Researcher: The target is a type 1 pili tip component, with this sequence: MNIKQLITQWDSMPKMDAEGVEVCFKISRQNMASIEAISELYPGLSTETVISQLLATALSSYQEALPYVPGEKVVAEDELGDPIFEDVGLTPRYLELVRKHAQL

The starting nanobody, numbered sequentially along its chain, is: DVQLVESGGGLVQAGGSLRVSCAASGRSISTYSVGWFRQAPGKEREFVAAIGRIGDSKYYADSVKGRFTISRDSAKNTVYLQMNSLKPEDTAVYYCAANETTRPQRLVYPGVYDYWGQGTQVTVSS

A model of the two together, with the target as the first chain:
Amino acid sequence: MNIKQLITQWDSMPKMDAEGVEVCFKISRQNMASIEAISELYPGLSTETVISQLLATALSSYQEALPYVPGEKVVAEDELGDPIFEDVGLTPRYLELVRKHAQL
Amino acid sequence: DVQLVESGGGLVQAGGSLRVSCAASGRSISTYSVGWFRQAPGKEREFVAAIGRIGDSKYYADSVKGRFTISRDSAKNTVYLQMNSLKPEDTAVYYCAANETTRPQRLVYPGVYDYWGQGTQVTVSS
Repeated sequence: MNIKQLITQWDSMPKMDAEGVEVCFKISRQNMASIEAISELYPGLSTETVISQLLATALSSYQEALPYVPGEKVVAEDELGDPIFEDVGLTPRYLELVRKHAQL
Repeated sequence: DVQLVESGGGLVQAGGSLRVSCAASGRSISTYSVGWFRQAPGKEREFVAAIGRIGDSKYYADSVKGRFTISRDSAKNTVYLQMNSLKPEDTAVYYCAANETTRPQRLVYPGVYDYWGQGTQVTVSS
């Protein structure tokens, strides 16, 4: 999900709470002012929900930005028999690390 | 958000056929790439087949190519996996999953998929 899709979701379906792990950290005054402005533009959204969903969108964008680096191993084929090569870049390792930390 | 429910699993004899379905609700299945994965006991989920959101391009793992066919019926909001010439090694829980990616090389990785069904058991007896 990208930021444009998130804004569309906020327009049509308000979210009332955030789920997950509780964390404590500092946010700059400028960023917090922007977050509070968003909460006022979309009154069904708490600042916690805005932060949580913006972070999820940013992490999704990070994942989508990782380049595909084709290796030598064929892991799938299309209907025409053209191969799909294993990604030897960061994507598979990143996904593995996410899974590892989600289990903890 | 989209909810996915698999159905159509069961017990079938080796050499037989079975069709499993992935029904979507909440959003149109046509906005997603859909993958089928399977997991046998004690093993990792493995890629089976995928259908891309752009042009319904289809991709198959080597172990199922020529035997399995993936298809989308947007009117029924459903993706199908037709499984022919079934073998005992095809025995697994079959999961469908969805993501909005247009990158075909990503469709083989379970971690790419944001939405998952609960799975349907397919058992192939010898």

Modeller: All the structures and effects on binding here come from computation, and none has been measured.

Researcher: The first step combines K58R, R103V, Y109W and G111L. What do the old residues touch?

Modeller: In CDR2, K58 pairs backbones with target E79. In CDR3, R103 hydrogen-bonds to the backbone of target E64 and L66, and G111 grazes target L95. Y109 bonds to the backbone of target D87 and rests against D87, P92 and L95. The modelled interface deteriorates sharply, leaving no reliable binding pose. With four swaps together, none can be singled out.

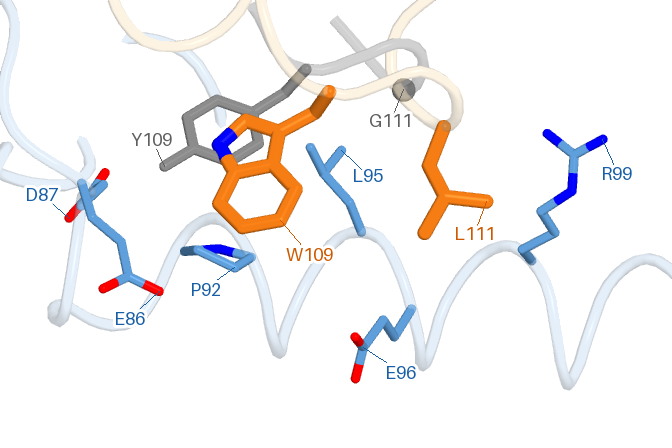
Y109W and G111L near target D87, P92 and L95, with old side chains gray, new ones orange and target residues blue. Throughout, dashed lines are the polar contacts of just the one model drawn; a bond that most other predictions lack is treated as absent in the text.

Researcher: What about R103K alone, at the residue bonding to the target's E64 and L66 backbone?

Modeller: It is predicted to be harmless, with no real gain, so the parent, our best design so far, stays. Lysine keeps the bond to E64 but not to L66, which suggests the latter is dispensable here.

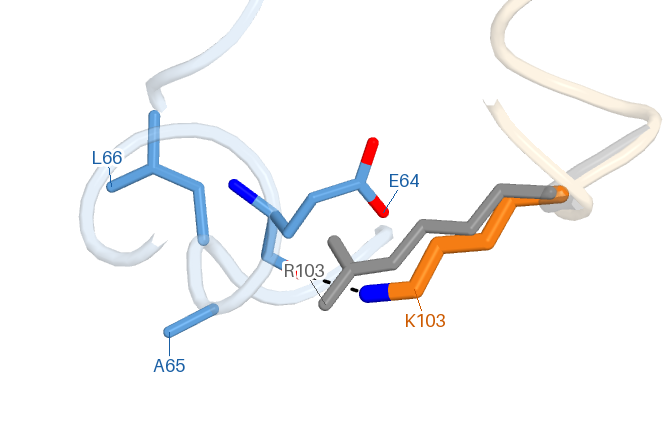
R103K beside target E64, A65 and L66, with the old binder laid onto the new pose.

Researcher: And Y59E with R106P?

Modeller: Y59, in CDR2, lies against target strand residues D78 and I84. R106, in CDR3, bonds to the backbone of target Q63 and L66 and forms a salt bridge with E64. The pair underperforms badly in silico, with no dependable pose. Either could be responsible: glutamate brings negative charge toward D78, and proline cannot donate hydrogen bonds.

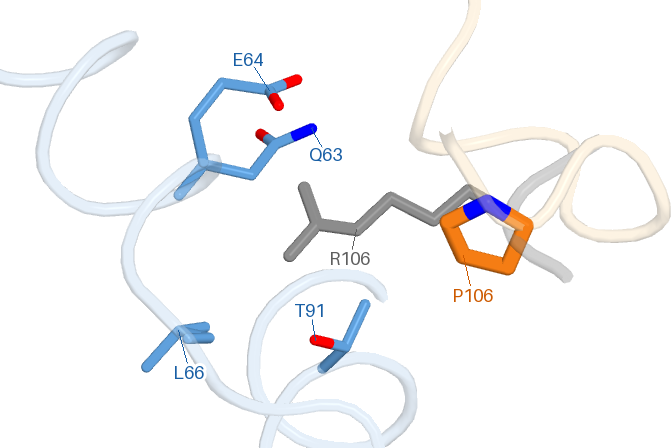
R106P laid onto the earlier pose, near target Q63, E64, L66 and T91.

Researcher: Suppose those same contacts of R106 are handed to lysine, with R106K.

Modeller: Predicted affinity is higher, and this becomes the parent. K106 gives up the salt bridge and the L66 bond, but still touches target E64, keeps the Q63 backbone bond, and adds bonds to the Q63 side chain and T91. Binder T101 and R103 also gain contact with E64. The compact amine probably suits this cluster of oxygen atoms better than arginine's broad tip.

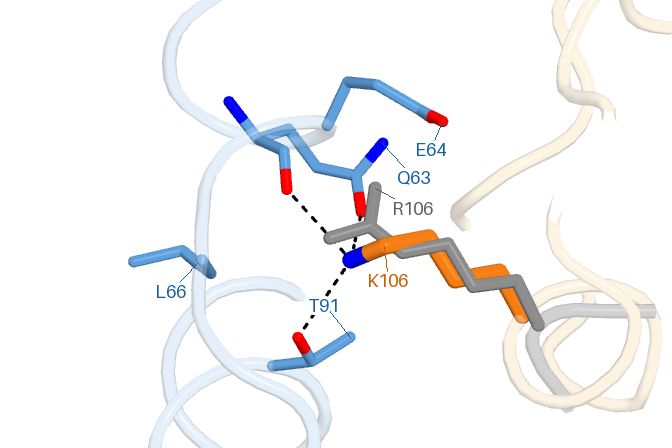
R106K among target Q63, E64, L66 and T91.

Researcher: On that parent, what do R103K and Y109V do?

Modeller: R103 now leans on target E64 and bonds to its backbone, while Y109 still covers target D87, P92 and L95. The combination is computed to be very unfavorable, and no convincing pose emerges. Since R103K was tolerated on the previous parent, I suspect Y109V, which removes a broad ring and its hydroxyl.

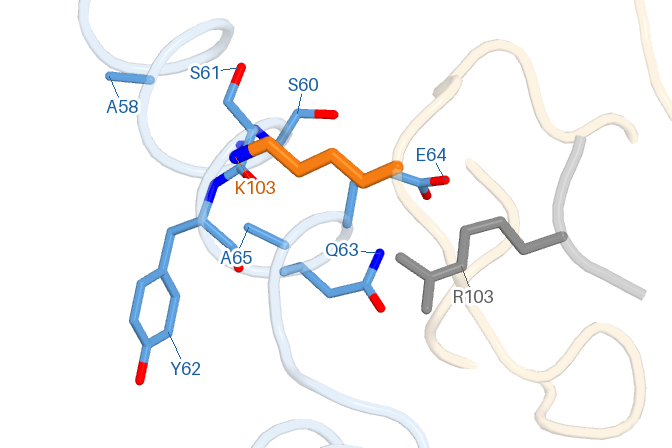
R103K laid onto the earlier pose, near target Q63, E64 and A65.

Researcher: Then R103K with G111V?

Modeller: R103 has that same hold on target E64, and G111 only brushes target L95. Predicted affinity is far lower, and the binder has no trustworthy placement. A branched valine may crowd the site or distort CDR3, though R103K has not been tested alone alongside K106.

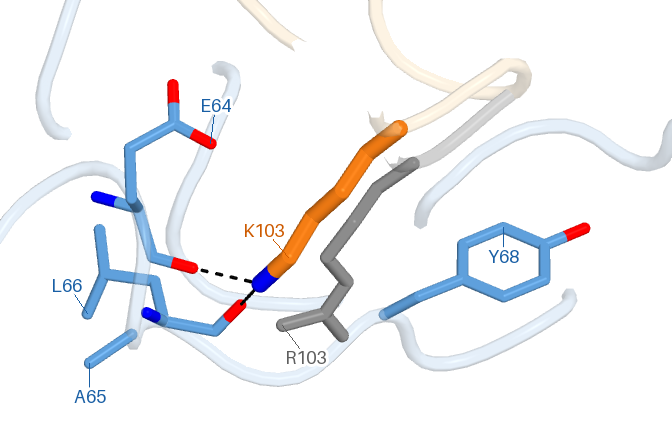
R103K near target E64, A65, L66 and Y68.

Researcher: Next come S28T, D56G, E100R and K106R.

Modeller: The first three positions, one in each CDR, make no lasting contact, whereas K106 bonds to target Q63 and T91. This variant underperforms in silico and is dropped. Arginine reaches T91 and the backbone of Q63 and L66, but misses the Q63 side chain and E64. Binder K58 also loses a salt bridge that it makes with target E79 in the parent. This fits the earlier preference for K106, although the other swaps may contribute.

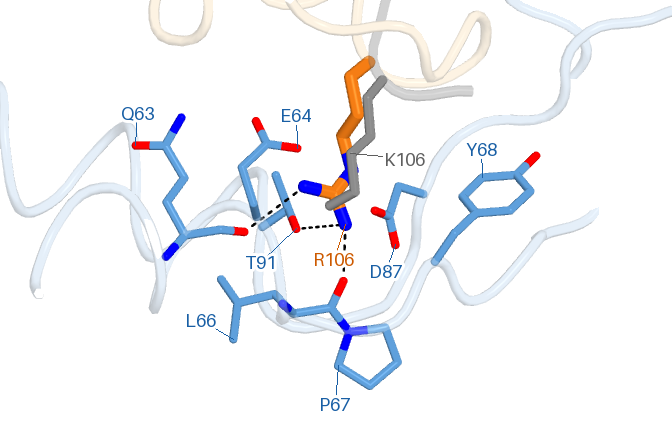
K106R near target Q63, E64, L66 and T91.

Researcher: How does Y59W fare, where tyrosine rests on target D78 and I84?

Modeller: The modelled interface is about as good as before, so the parent is unchanged. Tryptophan extends the contact to target E77, and binder K106 gains a bond to the target's L66 backbone. However, binder K58 loses its backbone pairing with target E79, so gains and losses may cancel.

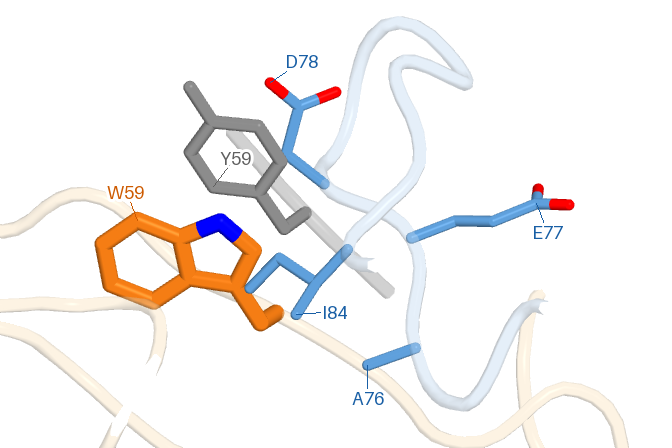
Y59W against target E77, D78 and I84.

Researcher: What about Y59D with K106Y?

Modeller: These replace the ring over target D78 and I84 and the lysine bonding to target Q63 and T91. Together they are predicted to be very harmful, and no credible pose remains. Aspartate could be repelled by the acidic strand, and tyrosine may fit poorly where a slender cation sat.

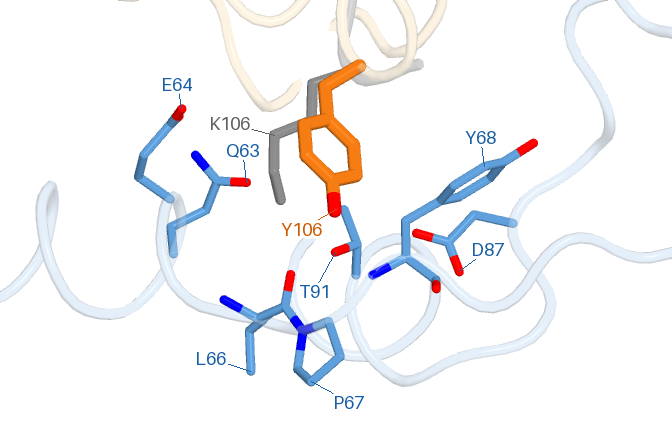
K106Y laid onto the earlier pose, near target Q63, E64 and T91.

Researcher: Take K58H, Q105L, K106V and V108W together.

Modeller: K58 has its backbone pairing and salt bridge with target E79, and K106 its bonds to target Q63 and T91. In CDR3, Q105 touches target Y68 and V108 touches target V75. Predicted affinity falls steeply, with the pose left uncertain. Valine cannot make lysine's side-chain bonds, but that is only one possible cause among four swaps.

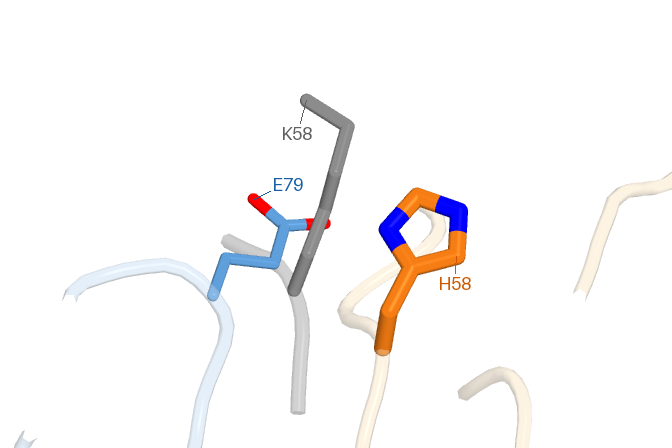
K58H beside target E79.

Researcher: And Y59W paired with T31E?

Modeller: T31, in CDR1, has no consistent contact, and Y59 sits on target D78 and I84. The pair outperforms the parent in silico, and both swaps carry forward. W59 again reaches target E77 and binder K106 gains the L66 backbone bond, while binder K58 loses its backbone pairing and salt bridge with target E79. Since Y59W alone was neutral, T31E seems to help in this setting, but E31 makes no stable contact that would explain it.

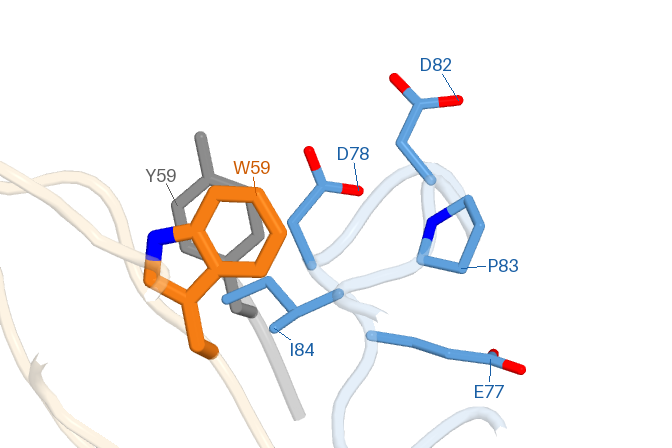
Y59W near target E77, D78, P83 and I84.

Researcher: From there, what happens with W59Y, Y109F, G111D and Y115K?

Modeller: W59 spans target E77, D78 and I84. Y109 bonds to the target's D87 backbone, G111 skims target L95, and Y115, in CDR3, makes no regular contact. The set is computed to be strongly unfavorable and yields no reliable pose. Tyrosine served at position 59 before, so suspicion falls more on the lost hydroxyl at 109 or the new charges at 111 and 115.

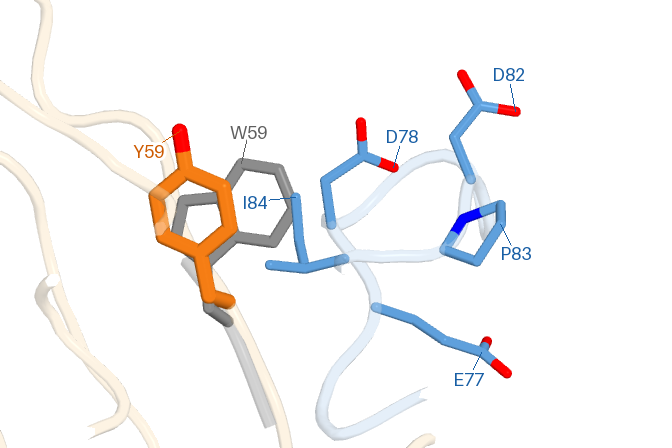
W59Y near target E77, D78 and I84.

Researcher: How about K58S, T101I, Y109F and G111M?

Modeller: K58 now simply rests against target E79, and T101 hydrogen-bonds to target E64. Y109 and G111 still face the target's patch around L95. The modelled interface deteriorates severely, and the binder's placement is unresolved. Removing the hydroxyls at 101 and 109 could cost hydrogen bonds, and methionine may be too bulky at 111, but these effects cannot be separated.

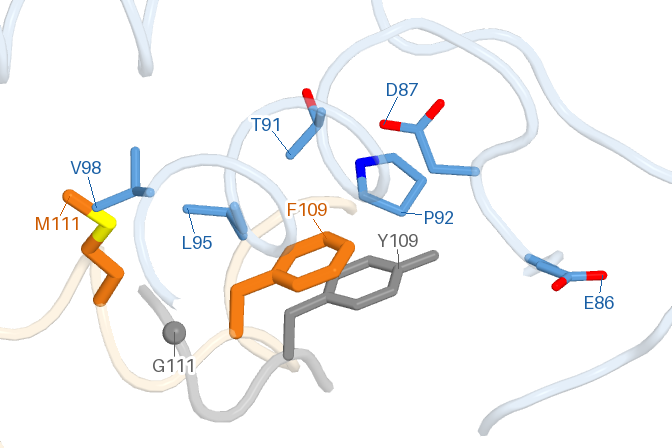
Y109F and G111M near target D87, P92 and L95.

Researcher: What does K58D do by itself, given that the lysine only rests against target E79?

Modeller: It is predicted to be harmful and is not kept. Aspartate still touches E79, but now two negative charges sit close together. Repulsion is the likely cost, and a new contact between binder E100 and target Q5 does not make up for it.

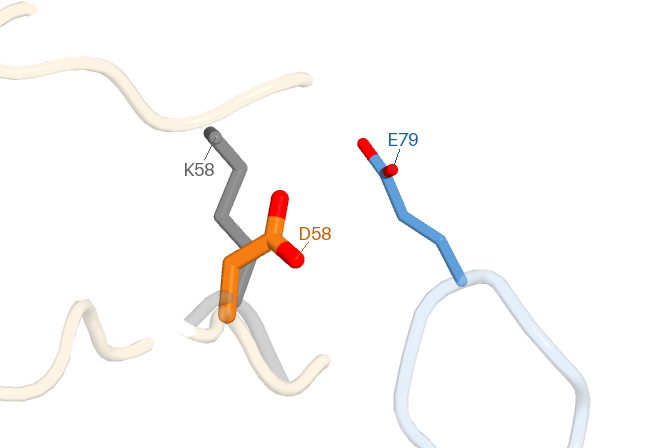
K58D beside target E79.

Researcher: Consider G52L, G55D, E100L and T102A.

Modeller: G52 and G55, in CDR2, and E100 have no persistent contacts, while T102, in CDR3, just grazes target E64. The modelled interface improves, and all four enter the parent. L100 lies against target M1, N2 and Q5, and the A102 backbone bonds to target E64. In CDR1, R27 now touches target Q5 and E31 hydrogen-bonds to it, while L52 and D55 remain without firm contacts. Engaging the target's N-terminus plausibly explains the gain, though no single swap can take the credit.

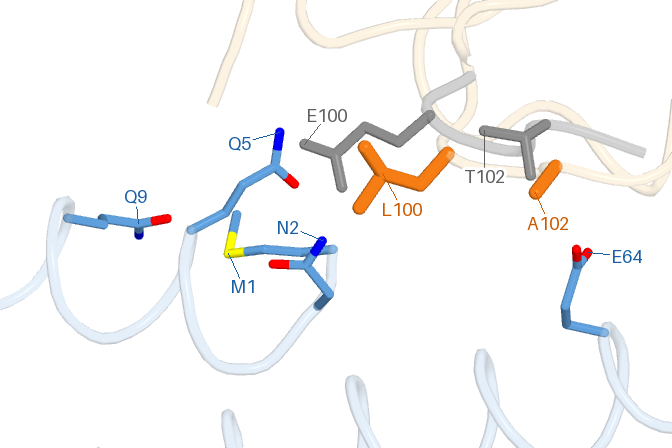
E100L and T102A near target M1, N2, Q5 and E64.

Researcher: What about W59N, replacing the ring across target E77, D78 and I84?

Modeller: Predicted affinity is much lower. Asparagine keeps only I84. Binder K65 loses its bond to the target's D78 backbone, and binder D62 sits near the like-charged target E77. Binder K58 regains its backbone pairing with target E79, but that is not enough. Since tyrosine and tryptophan performed similarly, a large aromatic face seems to be what matters.

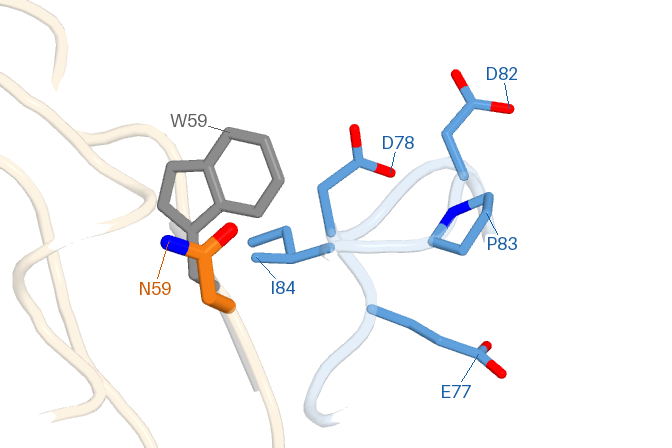
W59N near target E77, D78 and I84.

Researcher: And R27K with G111S?

Modeller: R27 rests against target Q5, and G111 is at the edge of target L95. The pair is computed to be unfavorable, so the parent stands. Serine does settle against L95, but K27 loses Q5. Binder E31 also loses its bond to Q5, binder L100 leaves target N2, and binder Y109 no longer lies against target D87. Either swap could be loosening its neighbours.

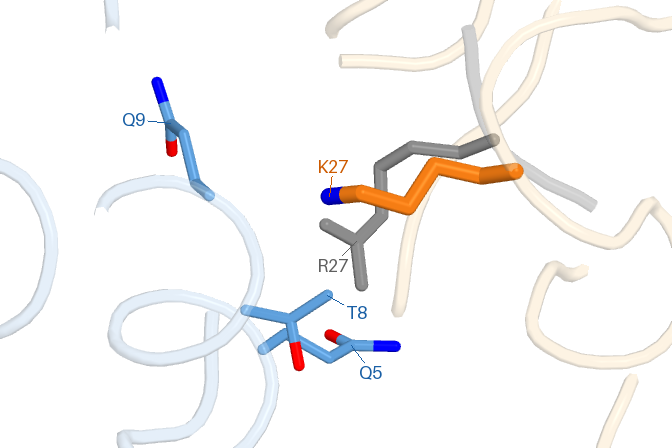
R27K near target Q5, T8 and Q9.

Researcher: Which design comes out best overall?

Modeller: The one carrying T31E, G52L, G55D, Y59W, E100L, T102A and R106K. It far outperforms the starting nanobody in silico, and its interface is predicted with confidence: DVQLVESGGGLVQAGGSLRVSCAASGRSISEYSVGWFRQAPGKEREFVAAILRIDDSKWYADSVKGRFTISRDSAKNTVYLQMNSLKPEDTAVYYCAANLTARPQKLVYPGVYDYWGQGTQVTVSS

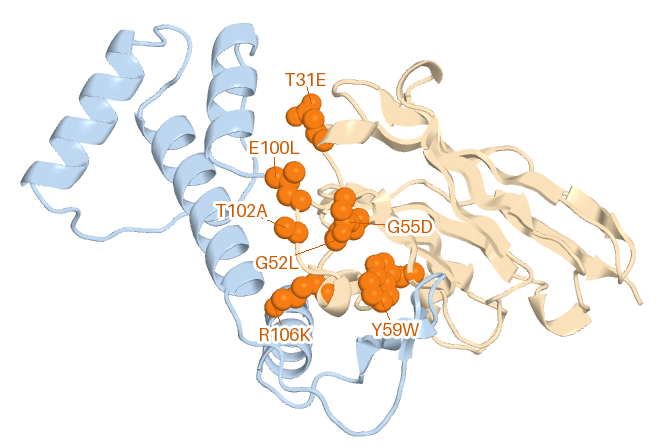
The whole final complex, with the target pale blue, the binder pale orange and side chains that differ from the start as orange spheres.

Researcher: So what does this target want from a binder?

Modeller: On the target's acidic strand, the predictions favor a large aromatic at binder position 59, covering target D78 and I84. Framework residues support it, with Y60 pairing backbones with target E77 and K65 forming a salt bridge to it.

Around target Q63, E64 and T91, they favor hydrogen-bond donors: lysine over arginine at binder 106, and arginine at 103, where lysine was also tolerated alone. At the target's N-terminus, the best model uses binder L100, R27 and E31, whose individual contributions remain uncertain.

They also favor keeping binder Y109 against target D87 and L95, with glycine at 111. Every variant altering either fared worse, although always alongside other swaps. The clearest things to avoid are an acid at binder 58, next to target E79, and a small polar side chain at binder 59.